# Tuning an antibody against a bacterial N-acetyltransferase domain protein

Our target is a bacterial N-acetyltransferase domain-containing protein: MNYKIIRLTDNPALKEQAAQWFHEKWNIPLAAYMESMEACLTDKSPVPQWYLAIENNRIIGGLGVIENDFHNRKDLTPNVCAVYIEQDKRGNGIAGALLDYVCADMKEKGIDALYLLTDHTAFYERYGWEFFCMVQGDGEPELSRMYVHRG

Our starting binder is an antibody Fv: VH: QVQLPESGPRLVKPSETLSLTCSVSGESINSGDNYWTWIRQHPGKGLEWIGNIHYSGYTEYSPSLKTRLTISIDTSKNQFYLRLNSATAADTAVYYCARLYFKIISWRLVYYRMDVWGQGTTVTVSS VL: DIVMTQSPLSLPVTPGEPASISCRSSQSLVIAGGNNFLDWYLQKPGQSPQLLIYLASNRASGVPDRFSGSGSGTYFTLKISRVEAEDVGVYYCMQSNRTPWTFGQGTKVEIK

This is the structural model for those sequences.
């Protein structure tokens, strides 16, 4: 398996392709991804930032770092969001590689703690994330699990 | 009450540009929670999605129309527009504008609702 | 493109009786979050379409509870528990899972 992990800031020509890819995976409006990715490219802040795993010009995985992933704990910021690996590429450590890359990149920018909202159990622990608390997602009837990674 | 009247020429000659305006009243077109949408309905047939525009200018187009199609927005006039170049008889239809409301609840839950439609305007492409 | 196929295409009804319309998609309409991006519209004679059901089963604001939607994946149903005269028109399903968004052919509901 021969892929590379890239930041959108370093690869601005990929903005539309990345936004379309995330839109297809999550069906969150294309405009929402485009606005976040435009802010990524124009703002001097380390957040938002978007990351892709690319193999042979194909996006095979990705995630974002945003201020808040639609939950009630605004103090638990920034958030890793939209973690997705193409089904045919799962089980190859790509998610772990993306998470490690993001943690290192954010630490270099002075961000030592990252938070991740998920319904998974036992998955993110494999990559050095610890369960932190339960949070209320906006408009969700159930609580979701918040994980933290400290760098 | 939100209203979306369509306007523009009702007769278009073949090879010319079909141009329509949707005037949004009752809310600002600047809303981040809406796409603004064009749909058409061919005579005696069903509905066809043409495309969407967000107030920020980002668009999605039907692939079958994309090479001839421009959707644009003017937030100062609270209007959005349809231009379809190189019109043919196959473009004869009733054209609707619509509000596509979306609400992002979480990364797992988004709602889309095309809940407000204009009254429709008939455009005939004929020599 | 995702092809949406409705059945029946014509549905004569007697007021007070139930009615059922089906819609099949050429691909699953479920996405990573588990939602089915399938809507139902009614176009009454001489009017523009109006939204009835979104996300397969949610009634839009102001839609009477005699309308219900169900189904998942590739097969969806709109039911009218007791048809009223005002329910005549053409019913369309639409998918919003991926572009181009596509409609079924329509089901014309009319009084016998």
């Amino acid at each position: 398996m021969n892929y590379k992990i890239i930041r959108l800031t370093d690869n601005p020509a990929l903005k539309e392709q990345a936004a379309q890819w995330f839109h297809e995976k999550w069906n969150i409006p294309l405009a929402a991804y485009m606005e976040s990715m435009e802010a990524c490219l124009t703002d001097k802040s380390p957040v938002p930032q978007w990351y892709l795993a690319i193999e042979n010009n194909r996006i095979i995985g990705g995630l974002g770092v945003i201020e808040n992933d639609f939950h009630n704990r605004k103090d638990l910021t920034p958030n890793v969001c939209a973690v997705y690996i193409e089904q045919d590429k799962r089980g190859n450590g790509i998610a772990g590689a993306l998470l490690d890359y993001v943690c290192a990149d954010m630490k270099e920018k002075g961000i030592d703690a990252l938070y991740l909202l998920t319904d998974h159990t036992a998955f993110y622990e494999r990559y050095g994330w610890e369960f932190f608390c339960m949070v209320q997602g906006d408009g969700e009837p159930e609580l979701s699990r918040m994980y933290v990674h400290r760098g | 009450q939100v209203q979306l009247p369509e306007s523009g020429p009702r007769l278009v000659k073949p090879s010319e540009t079909l141009s329509l305006t949707c005037s949004v009243s009752g809310e600002s077109i600047n809303s981040g929670d809406n796409y603004w949408t064009w749909i058409r309905q061919h005579p005696g047939k069903g509905l066809e999605w043409i495309g969407n525009i967000h107030y920020s200018g980002y668009t999605e187009y039907s692939p079958s129309l994309k090479t001839r199609l421009t959707i644009s927005i003017d937030t100062s006039k609270n209007q959005f527009y349809l231009r379809l170049n190189s019109a043919t008889a196959a473009d004869t239809a009733v054209y609707y504008c619509a509000r596509l409301y979306f609400k992002i609840i979480s990364w797992r839950l988004v709602y889309y609702r095309m809940d407000v439609w204009g009254q429709g305007t008939t455009v005939t492409v004929s020599s | 493109d995702i092809v949406m196929t409705q059945s029946p295409l014509s549905l004569p009804v007697t007021p007070g009786e139930p009615a059922s319309i089906s819609c099949r998609s050429s691909q699953s309409l479920v996405i990573a979050g588990g939602n089915n991006f399938l809507d139902w519209y009614l176009q009454k004679p001489g009017q523009s379409p109006q939204l009835l059901i979104y996300l397969a089963s949610n009634r839009a604001s102001g839609v009477p509870d005699r309308f219900s939607g169900s189904g998942s994946g590739t097969y969806f149903t709109l039911k009218i528990s007791r048809v009223e005269a005002e329910d005549v028109g053409v019913y369309y399903c639409m998918q919003s899972n991926r572009t181009p968004w596509t409609f079924g052919q329509g089901t014309k509901v009319e009084i016998k």

The site centres on target Trp26, Asn27, Ile28 and Pro29, where a helix runs into a loop. Target Leu30 and Ala31 begin the next helix, and a separate loop offers the acidic Glu140. Numbering is sequential along each chain, with no antibody scheme applied. Every structure here is computed, as is the direction of every change in binding, and none has been checked by measurement.

## Around target Pro29 and its flanks

We begin with heavy-chain F102P, in CDR-H3, where the phenylalanine rests against target Pro29. This mutation is predicted to be severely damaging. The antibody can no longer be placed reliably on the target. Proline removes the aromatic ring and constrains the backbone, and either could upset the loop. The starting design remains the running best.

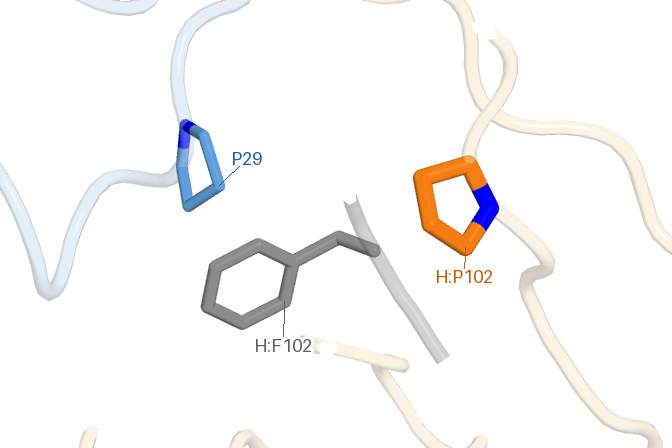
Heavy-chain F102P beside target Pro29, with the old side chain in gray, the new one in orange and the target in blue. Here and below, any dashes link polar atoms that lie close in one sampled model; the text goes by what most predictions agree on, which may be fewer bonds.

Now take heavy-chain Y58L/Y111R with light-chain N97L. Heavy-chain Tyr58 grazes target Ala31, heavy-chain Tyr111 has no steady partner, and light-chain Asn97 just reaches target Asn27. The combination is predicted to be strongly advantageous and becomes the running best.

Heavy-chain Leu58 settles against target Leu30 and Ala31, and heavy-chain Arg111 forms a salt bridge with target Glu140. Light-chain Leu97 packs on target Asn27, and light-chain Arg98 engages target Glu24, although heavy-chain Glu60 loses its hydrogen bond to target His23. Better hydrophobic fit and charge pairing plausibly both help, but this variant cannot separate them.

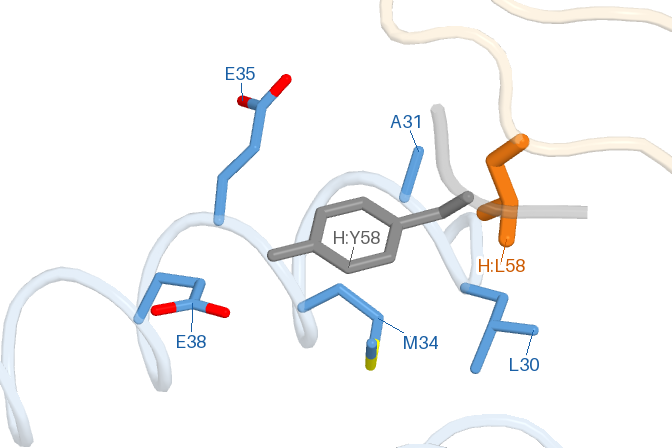
Heavy-chain Y58L with target Leu30, Ala31, Met34, Glu35 and Glu38.

## Target Trp26 and Asn27

Heavy-chain R108S changes a CDR-H3 arginine that pairs with target Asp119 and Glu140 in the starting design, but in the running best simply leans on target Trp26. Serine is predicted to be advantageous, so we carry it forward. It still touches Trp26, and the contacts do not explain the gain. Perhaps a long, charged side chain is a burden without its salt bridges.

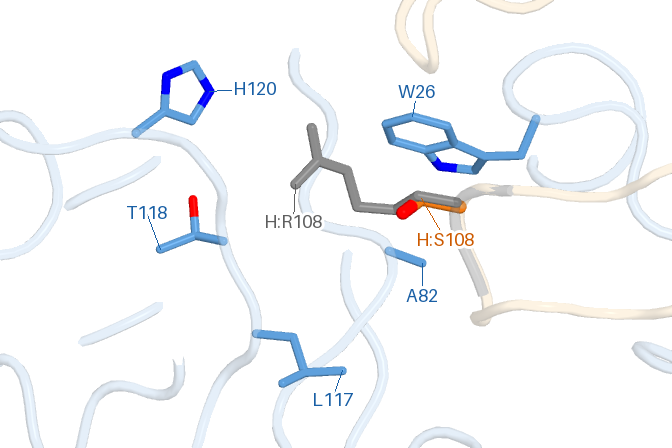
Heavy-chain R108S among target Trp26, Ala82, Leu117, Thr118 and His120.

Over in CDR-L3, we have light-chain S96N/L97S. Both old residues meet target Asn27, the serine through a backbone hydrogen bond and the leucine through packing. This pair is predicted to be advantageous and joins the running best.

Light-chain Asn96 keeps the backbone bond, while Ser97 beside it only brushes the target. Elsewhere, heavy-chain Glu60 regains target His23, light-chain Ile31 regains target Asn27, and heavy-chain Trp107 packs against target Asp69, though some other hydrogen bonds disappear. The benefit may come from the interface resettling as a whole.

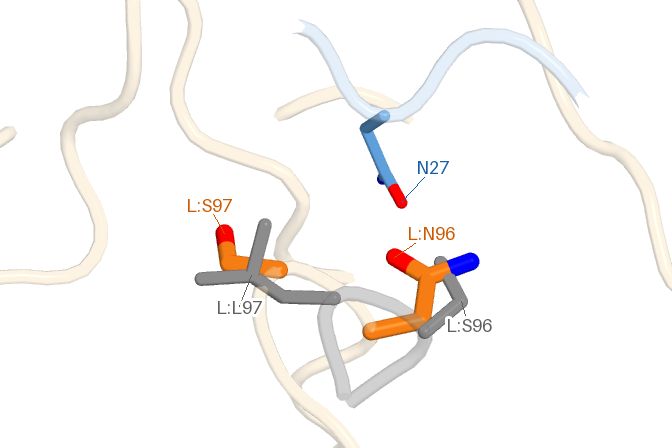
Light-chain S96N/L97S next to target Asn27.

## The pocket by target Tyr33

Consider heavy-chain W107I with light-chain I31Q/S97L. The tryptophan sits in a pocket whose lining includes target Ile28, Tyr33, Trp50, Ile66, Phe70 and Cys81. Light-chain Ile31 lies against target Trp26 and Asn27, and light-chain Ser97 skims that asparagine. Together, the mutations are predicted to be severely damaging.

Heavy-chain Ile107 keeps a backbone hydrogen bond to target Asp69 but packs only against Tyr33 and Cys81 in the pocket. Light-chain Gln31 trades packing for a hydrogen bond to the backbone of target Trp26, and light-chain Leu97 again rests on target Asn27. An underfilled pocket is the likeliest cause, though the other mutations may contribute.

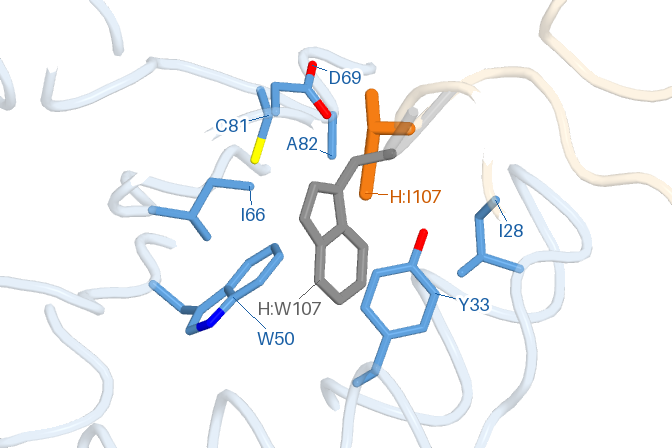
Heavy-chain W107I with target Ile28, Tyr33, Trp50, Ile66, Asp69, Cys81 and Ala82.

## CDR-H3 over target Pro29

Heavy-chain F102R/Y112H replaces two rings that lie on target Pro29. The tyrosine also packs against target Asn27 and hydrogen-bonds to its backbone. We get a variant predicted to be severely damaging, with no trustworthy bound arrangement to inspect. Aromatic rings often stack well on proline, so more polar replacements may suit this surface poorly.

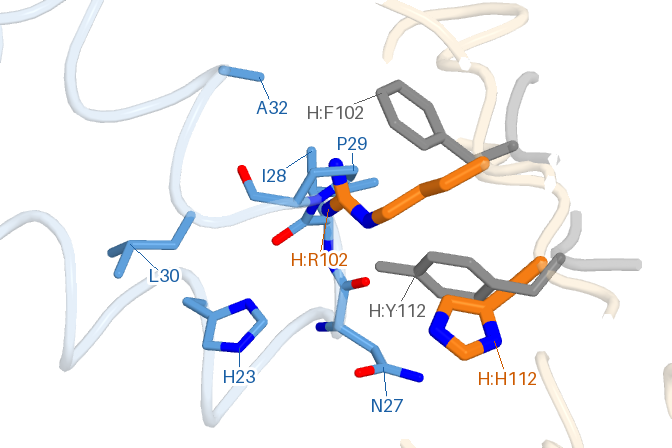
Heavy-chain F102R/Y112H laid onto the earlier design's pose, near target Asn27, Ile28 and Pro29.

What about heavy-chain F102L/K103G? The phenylalanine covers target Pro29, and the lysine lightly touches target Asp138, Gly139 and Glu140. This pair is predicted to be damaging. Leucine still reaches the proline, but glycine makes no lasting contact, and heavy-chain Ile104 loses target Ile28. A smaller hydrophobic surface, a floppier loop or both could be responsible.

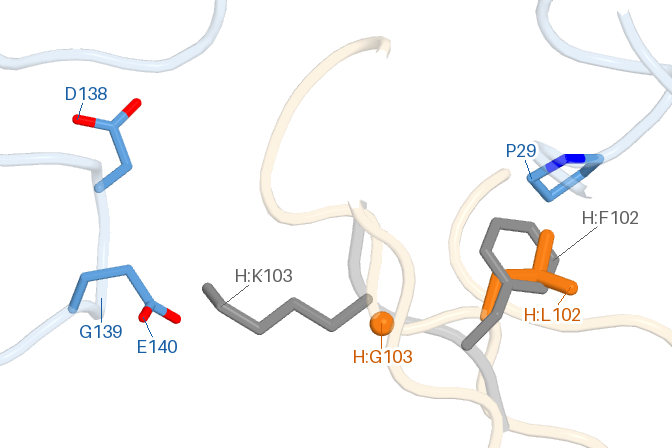
Heavy-chain F102L/K103G with target Pro29, Asp138, Gly139 and Glu140.

## The flanking helices

Here heavy-chain L58V/S106A comes with light-chain A32S. The leucine contacts target Ala31, and the serine grazes target Ile28, Asp69 and Phe70. Light-chain Ala32 nestles against target Trp26 and Tyr84, with a backbone-to-backbone hydrogen bond to target Lys25. The set is predicted to be tolerated, with no clear change, and the running best stands.

Heavy-chain Val58 reaches target Leu30, Ala31 and Met34, and heavy-chain Ala106 keeps the same light contacts. Light-chain Ser32 retains its packing but loses the backbone bond. These modest swaps probably preserve the overall fit.

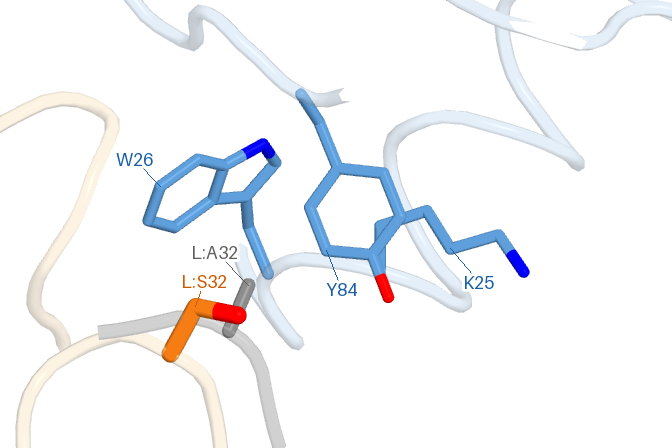
Light-chain A32S beside target Lys25, Trp26 and Tyr84.

## Toward target Glu140

In heavy-chain Y35R/I105H, the old CDR-H1 tyrosine sits on target Pro29 and the old isoleucine on target Glu140. The effect is predicted to be severely damaging, and the antibody docks differently. Heavy-chain His105 hydrogen-bonds to target Glu140 and contacts target Gly137, but heavy-chain Arg35 merely brushes target Asn27. Losing an aromatic partner for the proline may outweigh the new bond.

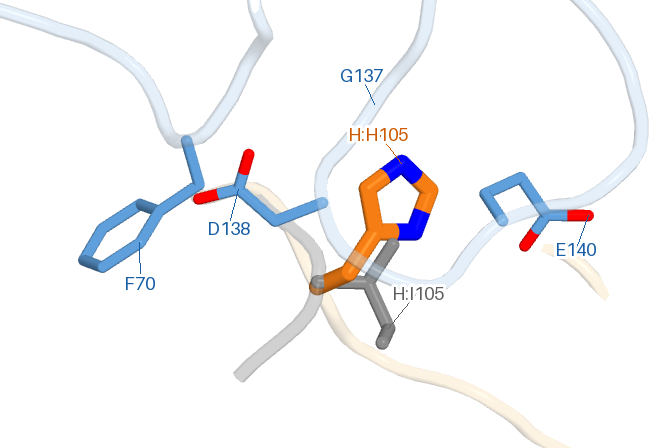
Heavy-chain I105H with target Phe70, Gly137, Asp138 and Glu140.

Heavy-chain R111F changes only the arginine that pairs with target Glu140. It is predicted to be damaging. Phenylalanine finds no steady contact, much like the original tyrosine. Because this mutation comes alone, it gives us good reason to infer that the salt bridge contributes.

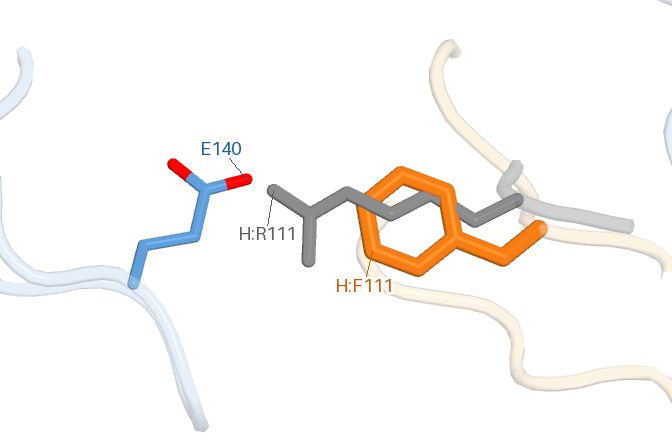
Heavy-chain R111F opposite target Glu140.

## Around target Asn27

Now look at heavy-chain Y112Q. The tyrosine, you will recall, lies against target Asn27 and Pro29 and bonds to the asparagine's backbone. Glutamine is predicted to be tolerated, leaving the running best unchanged. It scarcely touches the asparagine, but heavy-chain Val110 gains contact there and may compensate. So this ring appears dispensable, which casts suspicion on heavy-chain F102R in the earlier pair without clearing the histidine.

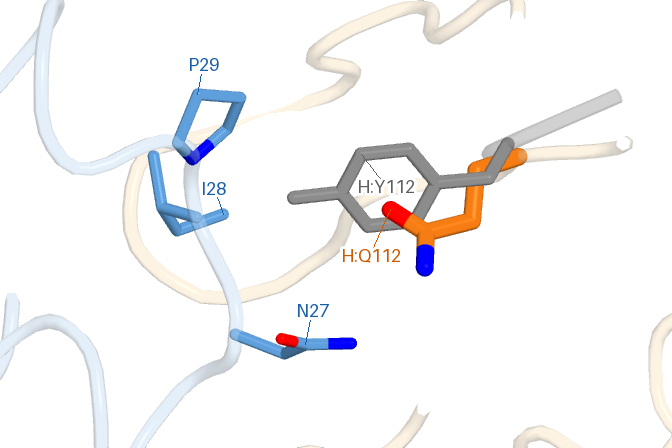
Heavy-chain Y112Q with target Asn27, Ile28 and Pro29.

Heavy-chain L58M with light-chain F37S alters a leucine on target Ala31 and a phenylalanine on target Asn27. This variant is predicted to be damaging. Methionine spreads over target Leu30, Ala31 and Met34, while serine hardly reaches the asparagine and light-chain Ile31 loses target Trp26. Valine reaches the same residues as methionine in a tolerated variant, so the missing light-chain ring seems the likelier cause.

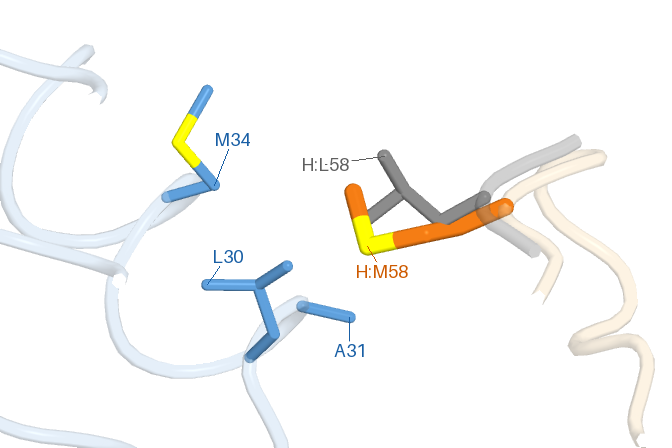
Heavy-chain L58M against target Leu30, Ala31 and Met34.

## Around target Ile28

Take heavy-chain E60H/I104E/V110E. The glutamate hydrogen-bonds to target His23, the isoleucine touches target Ile28, Pro29 and Phe70, and the valine also rests on that Ile28. The trio is predicted to be severely damaging, and no dependable complex emerges. Pressing carboxylates against a nonpolar patch is probably costly, although the change facing target His23 could matter too.

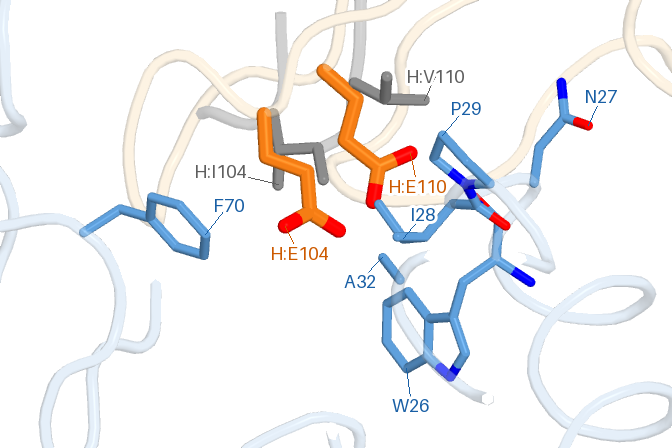
Heavy-chain I104E/V110E laid onto the earlier design's pose, near target Trp26, Ile28, Pro29 and Phe70.

Heavy-chain S106V/V110F enlarges the serine that skims target Ile28, Asp69 and Phe70, along with the valine on target Ile28. These mutations are predicted to be severely damaging. The new valine meets target Leu117, and the phenylalanine covers target Asn27 and Ile28. Meanwhile heavy-chain Glu60, Ile104 and Trp107 lose target His23, Pro29 and Ser36, respectively. The extra bulk seems to push other residues out of position.

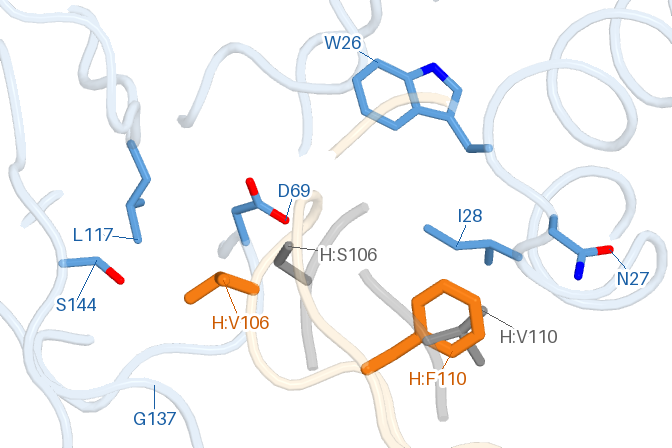
Heavy-chain S106V/V110F with target residues including Asn27, Ile28, Asp69 and Leu117.

## The whole interface

The best design overall carries heavy-chain Y58L/R108S/Y111R and light-chain S96N/N97S, a combination predicted to be strongly advantageous over the start: VH: QVQLPESGPRLVKPSETLSLTCSVSGESINSGDNYWTWIRQHPGKGLEWIGNIHYSGLTEYSPSLKTRLTISIDTSKNQFYLRLNSATAADTAVYYCARLYFKIISWSLVRYRMDVWGQGTTVTVSS VL: DIVMTQSPLSLPVTPGEPASISCRSSQSLVIAGGNNFLDWYLQKPGQSPQLLIYLASNRASGVPDRFSGSGSGTYFTLKISRVEAEDVGVYYCMQNSRTPWTFGQGTKVEIK

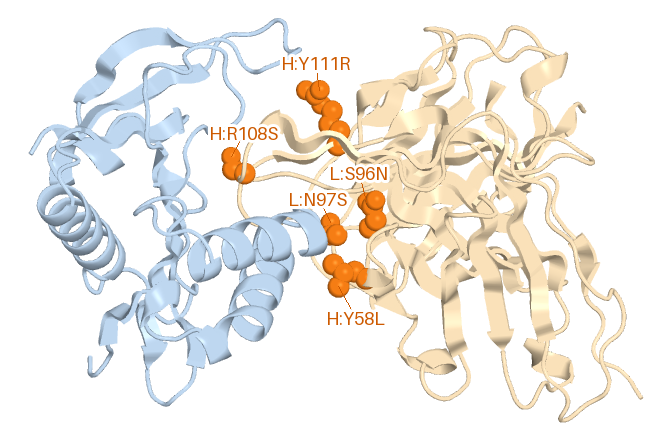
The final complex, with the target in pale blue, the binder in pale orange and side chains that differ from the start as orange spheres.

So what does this target want? The predictions favor a large aromatic, heavy-chain Trp107, in the pocket by target Tyr33. They favor covering target Ile28 and Pro29 with aromatic heavy-chain Tyr35 and Phe102 and aliphatic heavy-chain Ile104 and Val110. Light-chain Ile31 and Phe37 supply hydrophobic packing around target Trp26 and Asn27. Most of these preferences are inferred from combined mutations.

Single mutations support a positive charge at heavy-chain 111, facing target Glu140, and a small serine over arginine at heavy-chain 108. There is some freedom at heavy-chain 58, which accepts leucine or valine, and at heavy-chain 112, which accepts tyrosine or glutamine.

The predictions argue against proline at heavy-chain 102, a smaller residue in the pocket, added bulk at heavy-chain 106 and 110 together, and charged side chains against target Ile28 and Pro29.